Biochemist: The target is a bacterial type II toxin-antitoxin system HicB family antitoxin: MDYVAKVSREGSQWLVEFPDCPGCATYGNSKAEAQAMAKEALDLWLESELAHGAVPPRPAYDSAKGWRITVEITLAMAIQLRWLREDRNLTQGQLAKMAGVSQQQIAKLERPGGNPTVKTLDAVGKALGMRFTGMFQAA

The starting nanobody, numbered sequentially, is: QVQLQESGGGLVEAGGSLRLSCLGSGLISSISDFGWFRQAPGKEREFVASISWSGGSTNYADSVKGRFTISRDNAKNTVYLQMSSLKPEDTAVYYCAGQTFRGLLVWGQGTQVTVSS

In silico complex, binder last:
């Protein structure tokens, strides 16, 4: 799951902003530093949205000159689960009943720092009418 | 939480001077660097100047070098932007920003600077 960053350069200064994530920005003294800080800033901003009970914004901004920044995988899964459940107008309790798991397990899956089993993801995905497919790829 | 409040904006004639202040409050120890950014009507936000928390490193946009000076007073938790030889092109909303440990910027609300010819 990726968001596109808008990038502005002034000499050695790199300003990186996320148009989909209001207020999410960073800057760095080199391209490499700015790219690393953009990753950290995006993950932190999205973690904060989830922690405060907000529904994180969906990626919509795209630009050929922008940087594609990948969200941390467990955070990305938590966000996607929140989106899928909200789209179906389900409570965490309703989804838990449908998936055969506890409501506390659903709540934990939707928070930053979750580490669900593949079996739990498969059960929750099926309850949402989705198929979870995980595959390894060469780096 | 860190809060930043800009002040000192206003209307000034071309060739004039203005001093912006940025007062920081809250968890200021979480901020590594401070900077000034600006956004003119219909334009994207751009970098103006930055200063490290230690005060040892400053950076300026080419368009403001020699005219603007960033400084800080750690005892007052305040960052300053001294602007001189102001041009109509310097008209913008000026934002103070603090950079956190994970790179995320914390923004002030902005202060309007208008330079008349």
């Amino acid at each position: 799951m990726d968001y596109v960053a808008k990038v502005s350069r002034e000499g050695s200064q790199w300003l990186v902003e996320f148009p989909d994530c209001p207020g999410c920005a960073t800057y760095g003294n080199s391209k490499a530093e700015a790219q690393a800080m953009a990753k950290e800033a995006l993950d932190l901003w999205l973690e904060s949205e989830l922690a405060h009970g907000a529904v994180p914004p969906r990626p919509a901004y795209d630009s050929a000159k922008g940087w594609r920044i990948t969200v941390e995988i467990t955070l990305a899964m938590a966000i996607q689960l929140r989106w899928l459940r909200e789209d179906r107008n389900l409570t965490q309790g309703q989804l838990a009943k449908m998936a055969g798991v506890s409501q506390q397990q659903i709540a934990k899956l939707e928070r930053p720092g979750g580490n669900p089993t593949v079996k739990t993801l498969d059960a929750v995905g099926k309850a949402l009418g989705m198929r979870f497919t995980g595959m390894f790829q060469a780096a | 939480q860190v809060q930043l409040q800009e002040s000192g904006g206003g209307l000034v004639e071309a060739g004039g001077s203005l001093r912006l202040s940025c007062l920081g409050s809250g968890l200021i120890s979480s901020i590594s660097d401070f900077g000034w950014f600006r956004q003119a009507p219909g334009k994207e936000r751009e970098f103006v100047a930055s200063i490290s928390w230690s005060g040892g490193s400053t950076n300026y946009a080419d368009s403001v070098k020699g005219r603007f000076t960033i400084s800080r007073d750690n005892a007052k938790n305040t960052v300053y932007l001294q602007m001189s030889s102001l041009k109509p092109e310097d008209t913008a909303v000026y934002y103070c920003a603090g950079q956190t440990f994970r790179g995320l910027l914390v923004w002030g609300q902005g202060t309007q600077v208008t330079v008349s010819s």

Where do they meet?

Structural biologist: The nanobody's CDR3 lies along the target's Ala25–Tyr27 strand and reaches a helical face carrying Glu40, Ala41, Leu44 and Glu47. CDR2 and framework residues cover the neighboring sheet. Every structure and outcome here is computed rather than measured. Each design modifies the template, meaning the best nanobody so far.

Biochemist: Take leucine in place of Ile31, glutamate in place of Asp33, arginine in place of Ser54 and serine in place of Gly103. What happens to binding?

Structural biologist: Gly103, in CDR3, hydrogen-bonds through its backbone to the target's Thr26, Asp33 grazes target Tyr27, and the others lack steady contacts. Predicted binding gets much weaker, with no reliable pose. Serine may crowd the interface, but no single mutation can be blamed.

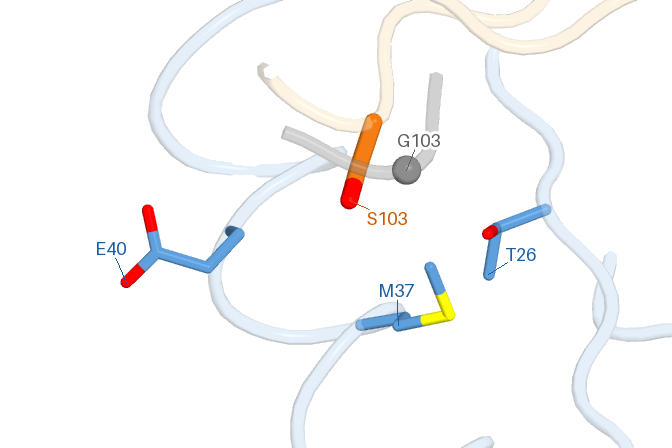
Serine in place of Gly103, overlaid on the template's pose near Thr26, Met37 and Glu40, with old side chains gray, new ones orange and target residues blue. Throughout, dashed lines are the polar contacts of just the one model drawn; the text goes by what most predictions agree on, which may be fewer bonds.

Biochemist: Would arginine in place of Gln99 outcompete the template?

Structural biologist: This CDR3 glutamine hydrogen-bonds to the target's Thr26 and Tyr27 backbone, and rests against Tyr27. Yes, arginine is predicted to win. It gives up Thr26, keeps both Tyr27 contacts and adds a salt bridge to target Glu33. Its long, positive side chain probably suits this acidic helix. This becomes the template.

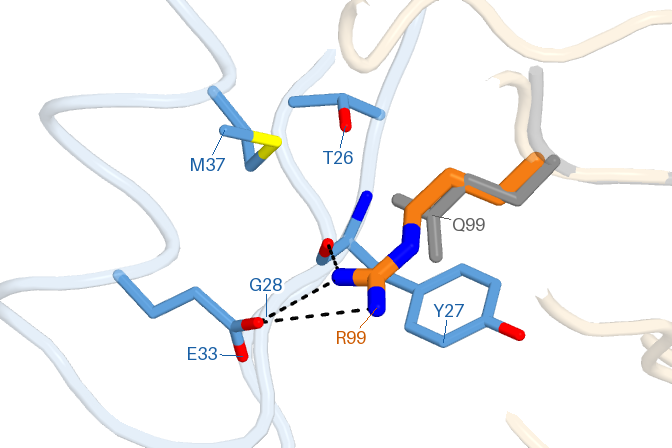
Arginine in place of Gln99, with target Thr26, Tyr27, Glu33 and Met37.

Biochemist: Does a design with tryptophan in place of both Ser50 and Leu105 outperform it?

Structural biologist: Ser50, in CDR2, touches the target's Tyr27. Leu105, in CDR3, pairs backbones with target Ala25 and lies over Ala25 through Tyr27. No, it underperforms badly in the prediction, with no dependable pose. Either large ring could be too bulky against that strand.

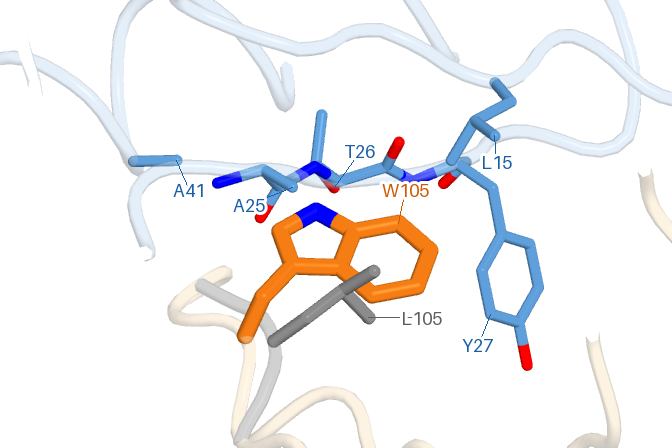
Tryptophan in place of Leu105, overlaid on the template's pose near target Leu15 and Ala25–Tyr27.

Biochemist: What if we go smaller, with serine in place of Asp33 and alanine in place of Leu105?

Structural biologist: Asp33, in CDR1, only brushes the target's Tyr27, while Leu105 covers the strand. Modelled binding falls sharply, and the placement is uncertain. Alanine would bury less surface, though the serine could also contribute.

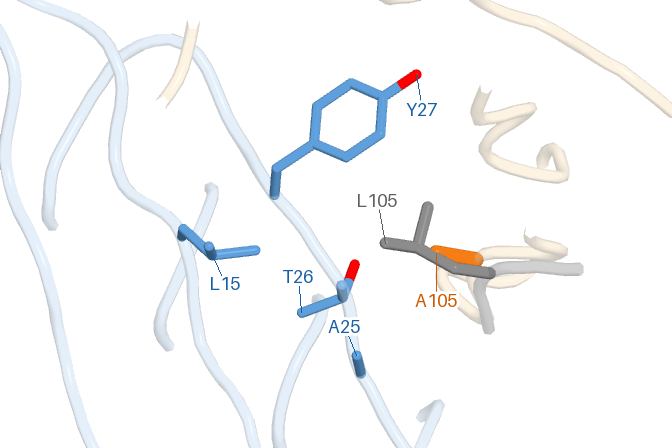
Alanine in place of Leu105, with target Leu15 and Ala25–Tyr27.

Biochemist: Would leucine in place of Phe34 beat the template?

Structural biologist: This CDR1 residue hardly reaches the target's Tyr27. Plausibly not; the predictions look evenly matched. Leucine makes the same marginal contact, so the ring seems to add little. The template stays.

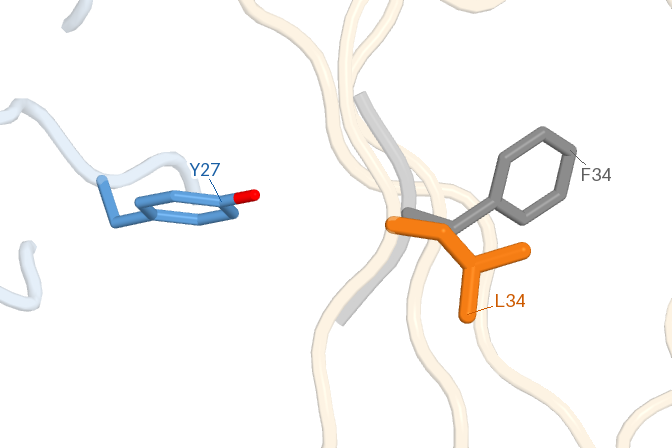
Leucine in place of Phe34, with target Tyr27.

Biochemist: Does it do better with isoleucine in place of Phe34, methionine in place of Gly35, asparagine in place of Ser50 and histidine in place of Arg99?

Structural biologist: All four border the target's Tyr27, the first two barely, and Arg99 also bridges to target Glu33. No, it is predicted to do far worse, without a trustworthy pose. Shorter, mostly neutral histidine probably cannot keep that bridge, but the other mutations confound this explanation.

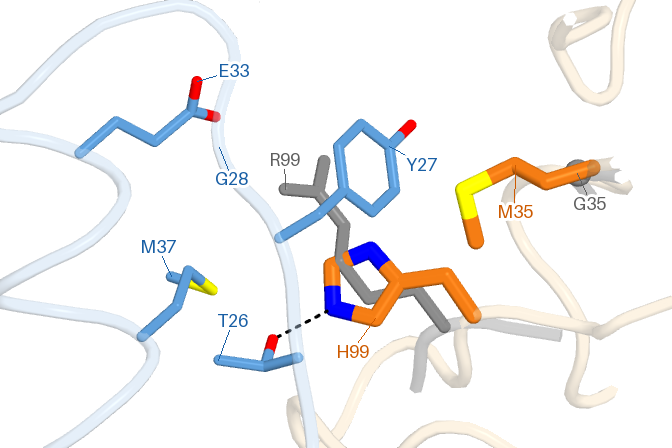
Histidine in place of Arg99 and methionine in place of Gly35, with target Tyr27, Glu33 and Met37.

Biochemist: What happens with serine in place of Gly55?

Structural biologist: That CDR2 glycine has no lasting target contact. Predicted binding improves. Serine makes none either, although framework Trp107 now meets target Leu15. The contacts don't really explain the gain; an indirect effect on loop shape is possible. Ser55 is carried forward.

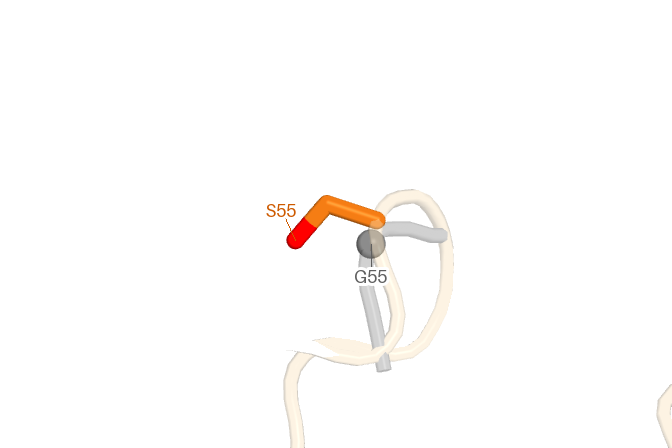
Serine in place of Gly55, with no target residue close enough to draw.

Biochemist: Would phenylalanine in place of Leu104 outcompete this template?

Structural biologist: Leu104, in CDR3, nestles among the target's Cys24, Ala41, Leu44 and Trp45. No, it is predicted to lose heavily, with no credible pose. The pocket is hydrophobic, but apparently a poor fit for a broad, rigid ring.

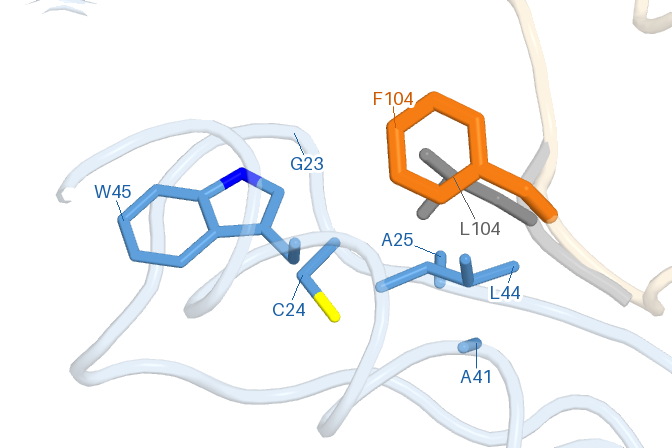
Phenylalanine in place of Leu104, with target Cys24, Ala41, Leu44 and Trp45.

Biochemist: Does aspartate in place of Ser50, with asparagine in place of Ser52, outperform the template?

Structural biologist: Of these CDR2 serines, only Ser50 steadily touches the target, at Tyr27. Yes, the pair is predicted to bind better. Asp50 keeps that contact and hydrogen-bonds to target Tyr27 and Asn29, while Asn52 stays clear. The nanobody's Phe47 gains target Tyr27 and Arg99 gains target Met37, though Ala61 loses target Glu10. Aspartate's hydrogen-bond-accepting carboxylate is a likely contributor, but it isn't tested alone. Both mutations join the template.

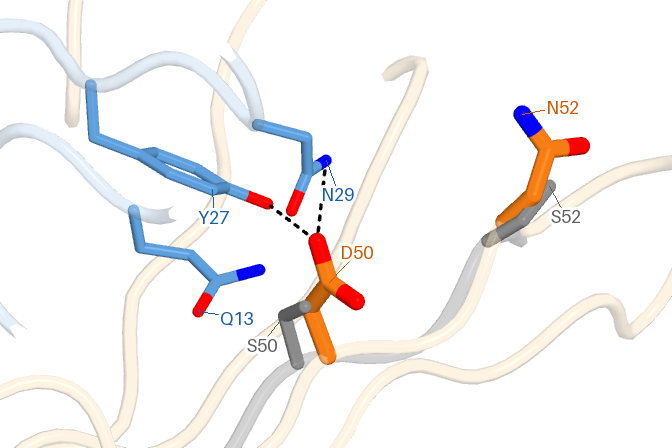
Aspartate in place of Ser50 and asparagine in place of Ser52, with target Gln13, Tyr27 and Asn29.

Biochemist: How does binding respond to leucine in place of Asp50 and threonine in place of Leu105?

Structural biologist: Asp50 holds those hydrogen bonds, and Leu105 lies along the target's strand. Computed binding gets much weaker, and no convincing pose emerges. Leucine's side chain cannot hydrogen-bond, and threonine offers less hydrophobic surface; either could be responsible.

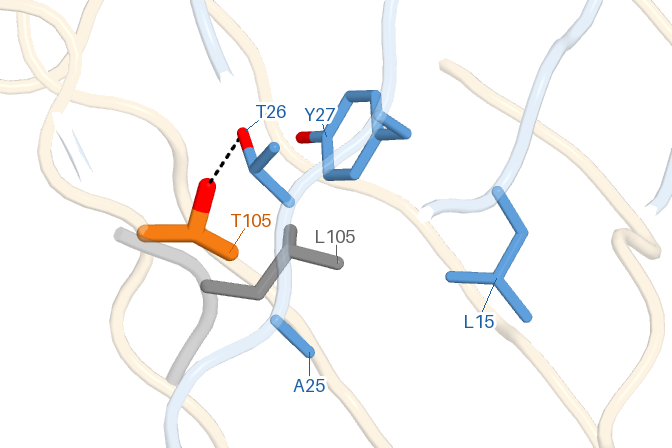
Threonine in place of Leu105, with target Leu15 and Ala25–Tyr27.

Biochemist: Would lysine in place of Ser32 compete better?

Structural biologist: Ser32, in CDR1, has no steady target partner. No, the prediction is that it loses. Lysine only skims target Glu33 without forming a salt bridge. That doesn't explain the decline, but suggests that positive charge near an acid isn't enough.

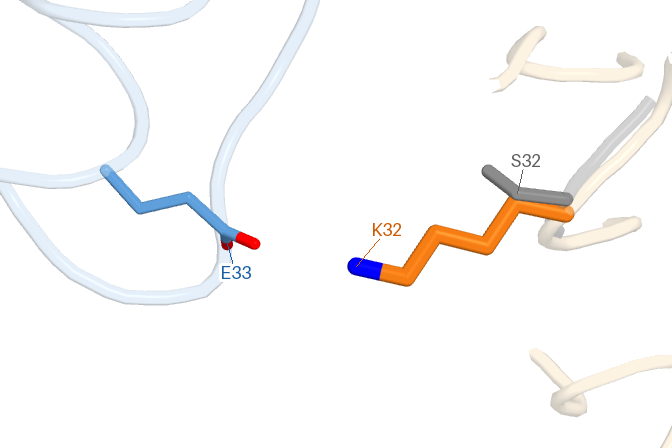
Lysine in place of Ser32, with target Glu33.

Biochemist: Consider aspartate in place of Ser55, threonine in place of Asn59, tyrosine in place of Thr100 and tyrosine in place of Phe101. Does that outperform the template?

Structural biologist: Asn59, in CDR2, lightly touches the target's Gln13 and Asn29; the rest have no regular contacts. Yes, it outperforms in the model. Thr59 settles against target Asn29, Tyr101 grazes target Met37, and Asp55 and Tyr100 remain uninvolved. The nanobody's Arg102 also recovers the starting design's salt bridge to target Glu47. The fit may be closer overall, but the credit can't be divided. All four are kept.

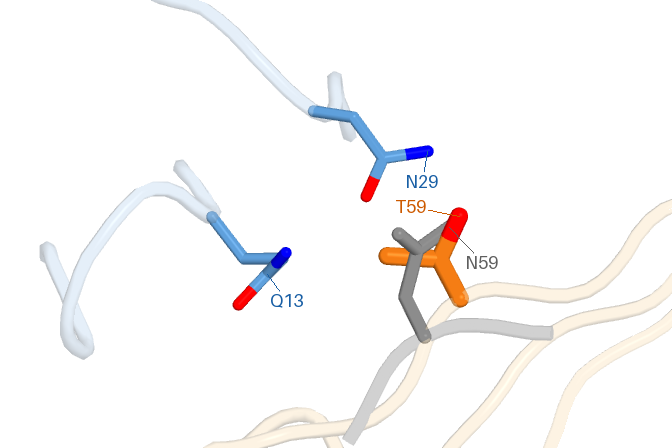
Threonine in place of Asn59, with target Gln13 and Asn29.

Biochemist: What happens with isoleucine in place of Arg99 and phenylalanine in place of Leu104?

Structural biologist: Arg99 engages the target's Tyr27, Met37 and Glu33, and Leu104 fills the pocket. Expected binding drops steeply, with no reliable pose. Isoleucine cannot form a salt bridge, but phenylalanine alone already does comparable damage, so isoleucine's cost is unknown.

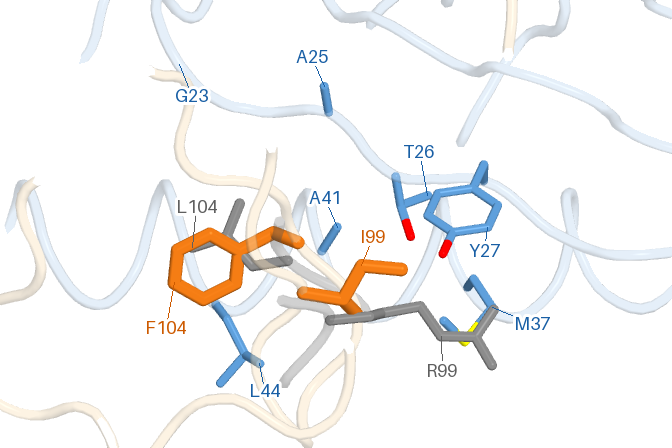
Phenylalanine in place of Leu104 and isoleucine in place of Arg99, with target Tyr27, Met37, Ala41 and Leu44.

Biochemist: Would threonine in place of Arg99, tryptophan in place of Arg102, phenylalanine in place of Leu104 and isoleucine in place of Leu105 outcompete the template?

Structural biologist: Arg99 and the leucines contact the target's strand and helices. Arg102 bridges to target Glu40 and Glu47, touches Leu44 and hydrogen-bonds to Ala41 through the backbones. No, this design is predicted to lose badly, its placement unresolved. It removes both positive charges facing the acidic helices, although Phe104 could account for the result by itself.

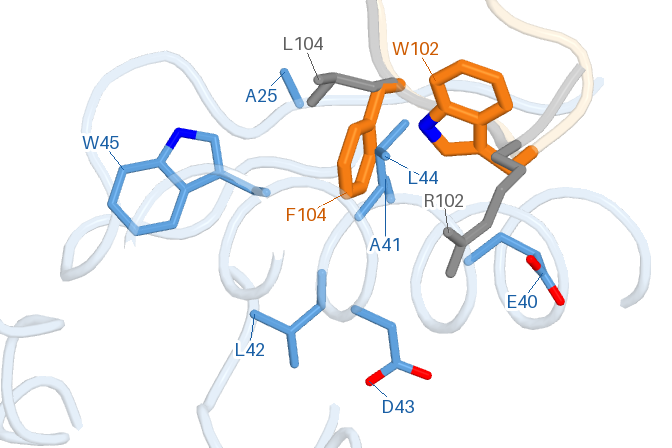
Phenylalanine in place of Leu104 and tryptophan in place of Arg102, overlaid on the template's pose near target Glu40, Ala41, Leu44 and Trp45.

Biochemist: Does methionine in place of Leu104 perform better?

Structural biologist: Leucine spans the target's Cys24, Ala41, Leu44 and Trp45. No, methionine is predicted to underperform. It keeps only Leu44 and Trp45. Elsewhere, the nanobody's Arg45 gains target Leu15 and Thr59 loses target Asn29. An unbranched chain seems to fill the pocket less completely.

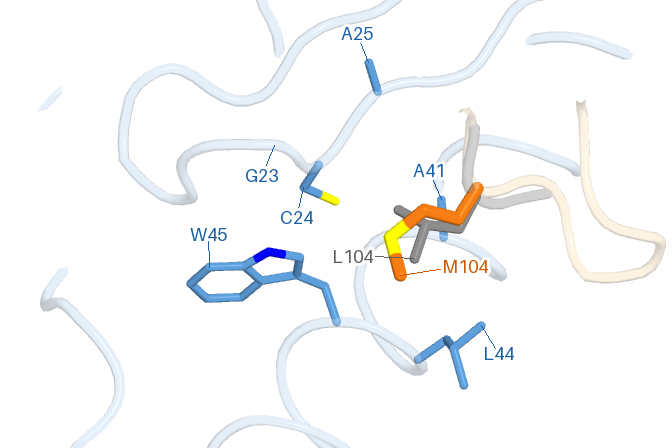
Methionine in place of Leu104, with target Cys24, Ala41, Leu44 and Trp45.

Biochemist: What does tryptophan in place of Gly103 do to binding?

Structural biologist: Glycine's backbone hydrogen-bonds to the target's Thr26. Modelled binding becomes far weaker, without a dependable pose. There may be little room for any side chain here, which would also fit the design containing Ser103.

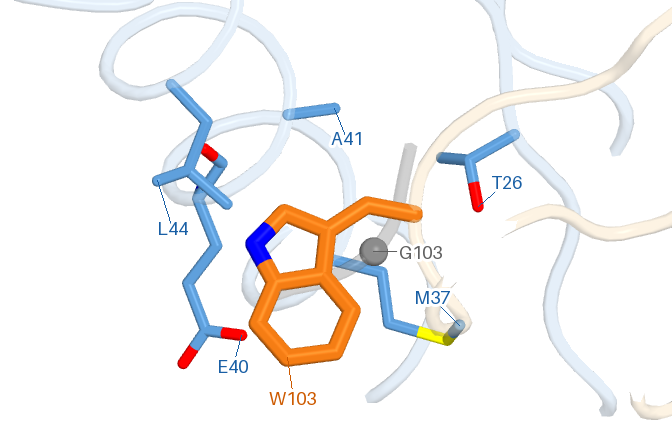
Tryptophan in place of Gly103, with target Thr26, Met37, Glu40 and Ala41.

Biochemist: Would isoleucine in place of Tyr101 beat the template?

Structural biologist: This CDR3 tyrosine just brushes the target's Met37. Plausibly not; they are about even in the prediction. Isoleucine has no steady contact, so that touch appears dispensable. Tyrosine stays.

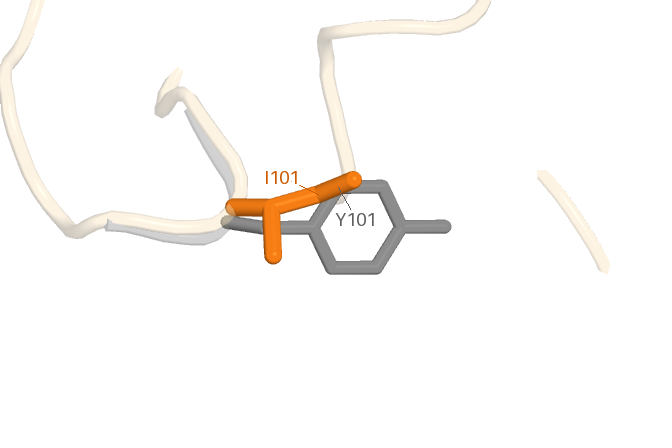
Isoleucine in place of Tyr101, with no target residue close enough to draw.

Biochemist: Does isoleucine in place of Tyr101, plus glycine in place of Leu104, outperform the template?

Structural biologist: Tyr101 is peripheral, while Leu104 occupies the target's pocket. No, predicted binding is much worse. Ile101 again sits clear, and Gly104 barely reaches target Ala25, Thr26 and Ala41. Arg102 loses its bonds to target Ala41 and Glu47, and Thr59 loses target Asn29. Since isoleucine alone is neutral, the emptied pocket is the likely cause.

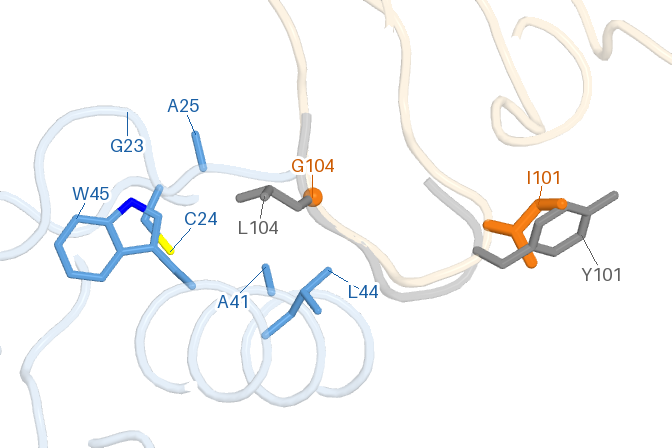
Glycine in place of Leu104 and isoleucine in place of Tyr101, with target Ala25, Ala41, Leu44 and Trp45.

Biochemist: Which design is best overall?

Structural biologist: The one carrying Asp50, Asn52, Asp55, Thr59, Arg99, Tyr100 and Tyr101. It is predicted to bind far better than the start, with a confidently modelled interface: QVQLQESGGGLVEAGGSLRLSCLGSGLISSISDFGWFRQAPGKEREFVADINWSDGSTTYADSVKGRFTISRDNAKNTVYLQMSSLKPEDTAVYYCAGRYYRGLLVWGQGTQVTVSS

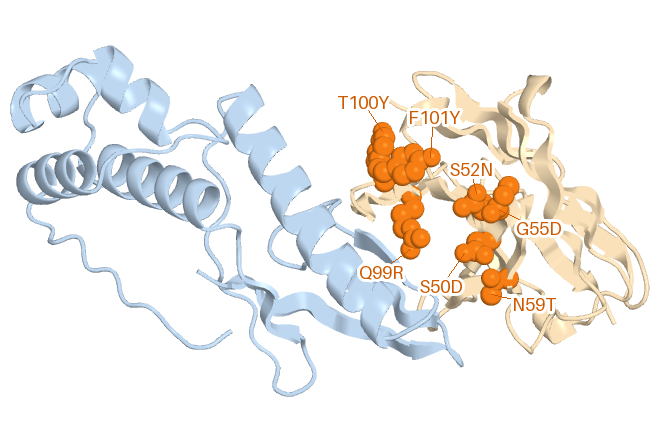
The final complex, with the target pale blue, the nanobody pale orange and side chains that differ from the start as orange spheres.

Biochemist: So what does this target want?

Structural biologist: The predictions favor a closely fitted CDR3. Leu104 suits the pocket formed by target Cys24, Ala41, Leu44 and Trp45, and Gly103 lies against target Thr26. Leu105 covers the strand, and every design replacing it fares poorly, though always with other mutations present. Arg99 pairs with target Glu33, and Arg102 with target Glu40 and Glu47.

Outside CDR3, they favor a hydrogen-bond acceptor, Asp50, facing target Tyr27 and Asn29, with Thr59 nearby. Framework Phe37 and Phe47 also surround that tyrosine, and framework Glu44 bridges to target Lys6, though these are never varied. Nanobody positions 34 and 101 tolerate the hydrophobic swaps tried alone. The predictions argue against bulk at 103, against a ring, an unbranched chain or a gap at 104, and against lysine at 32.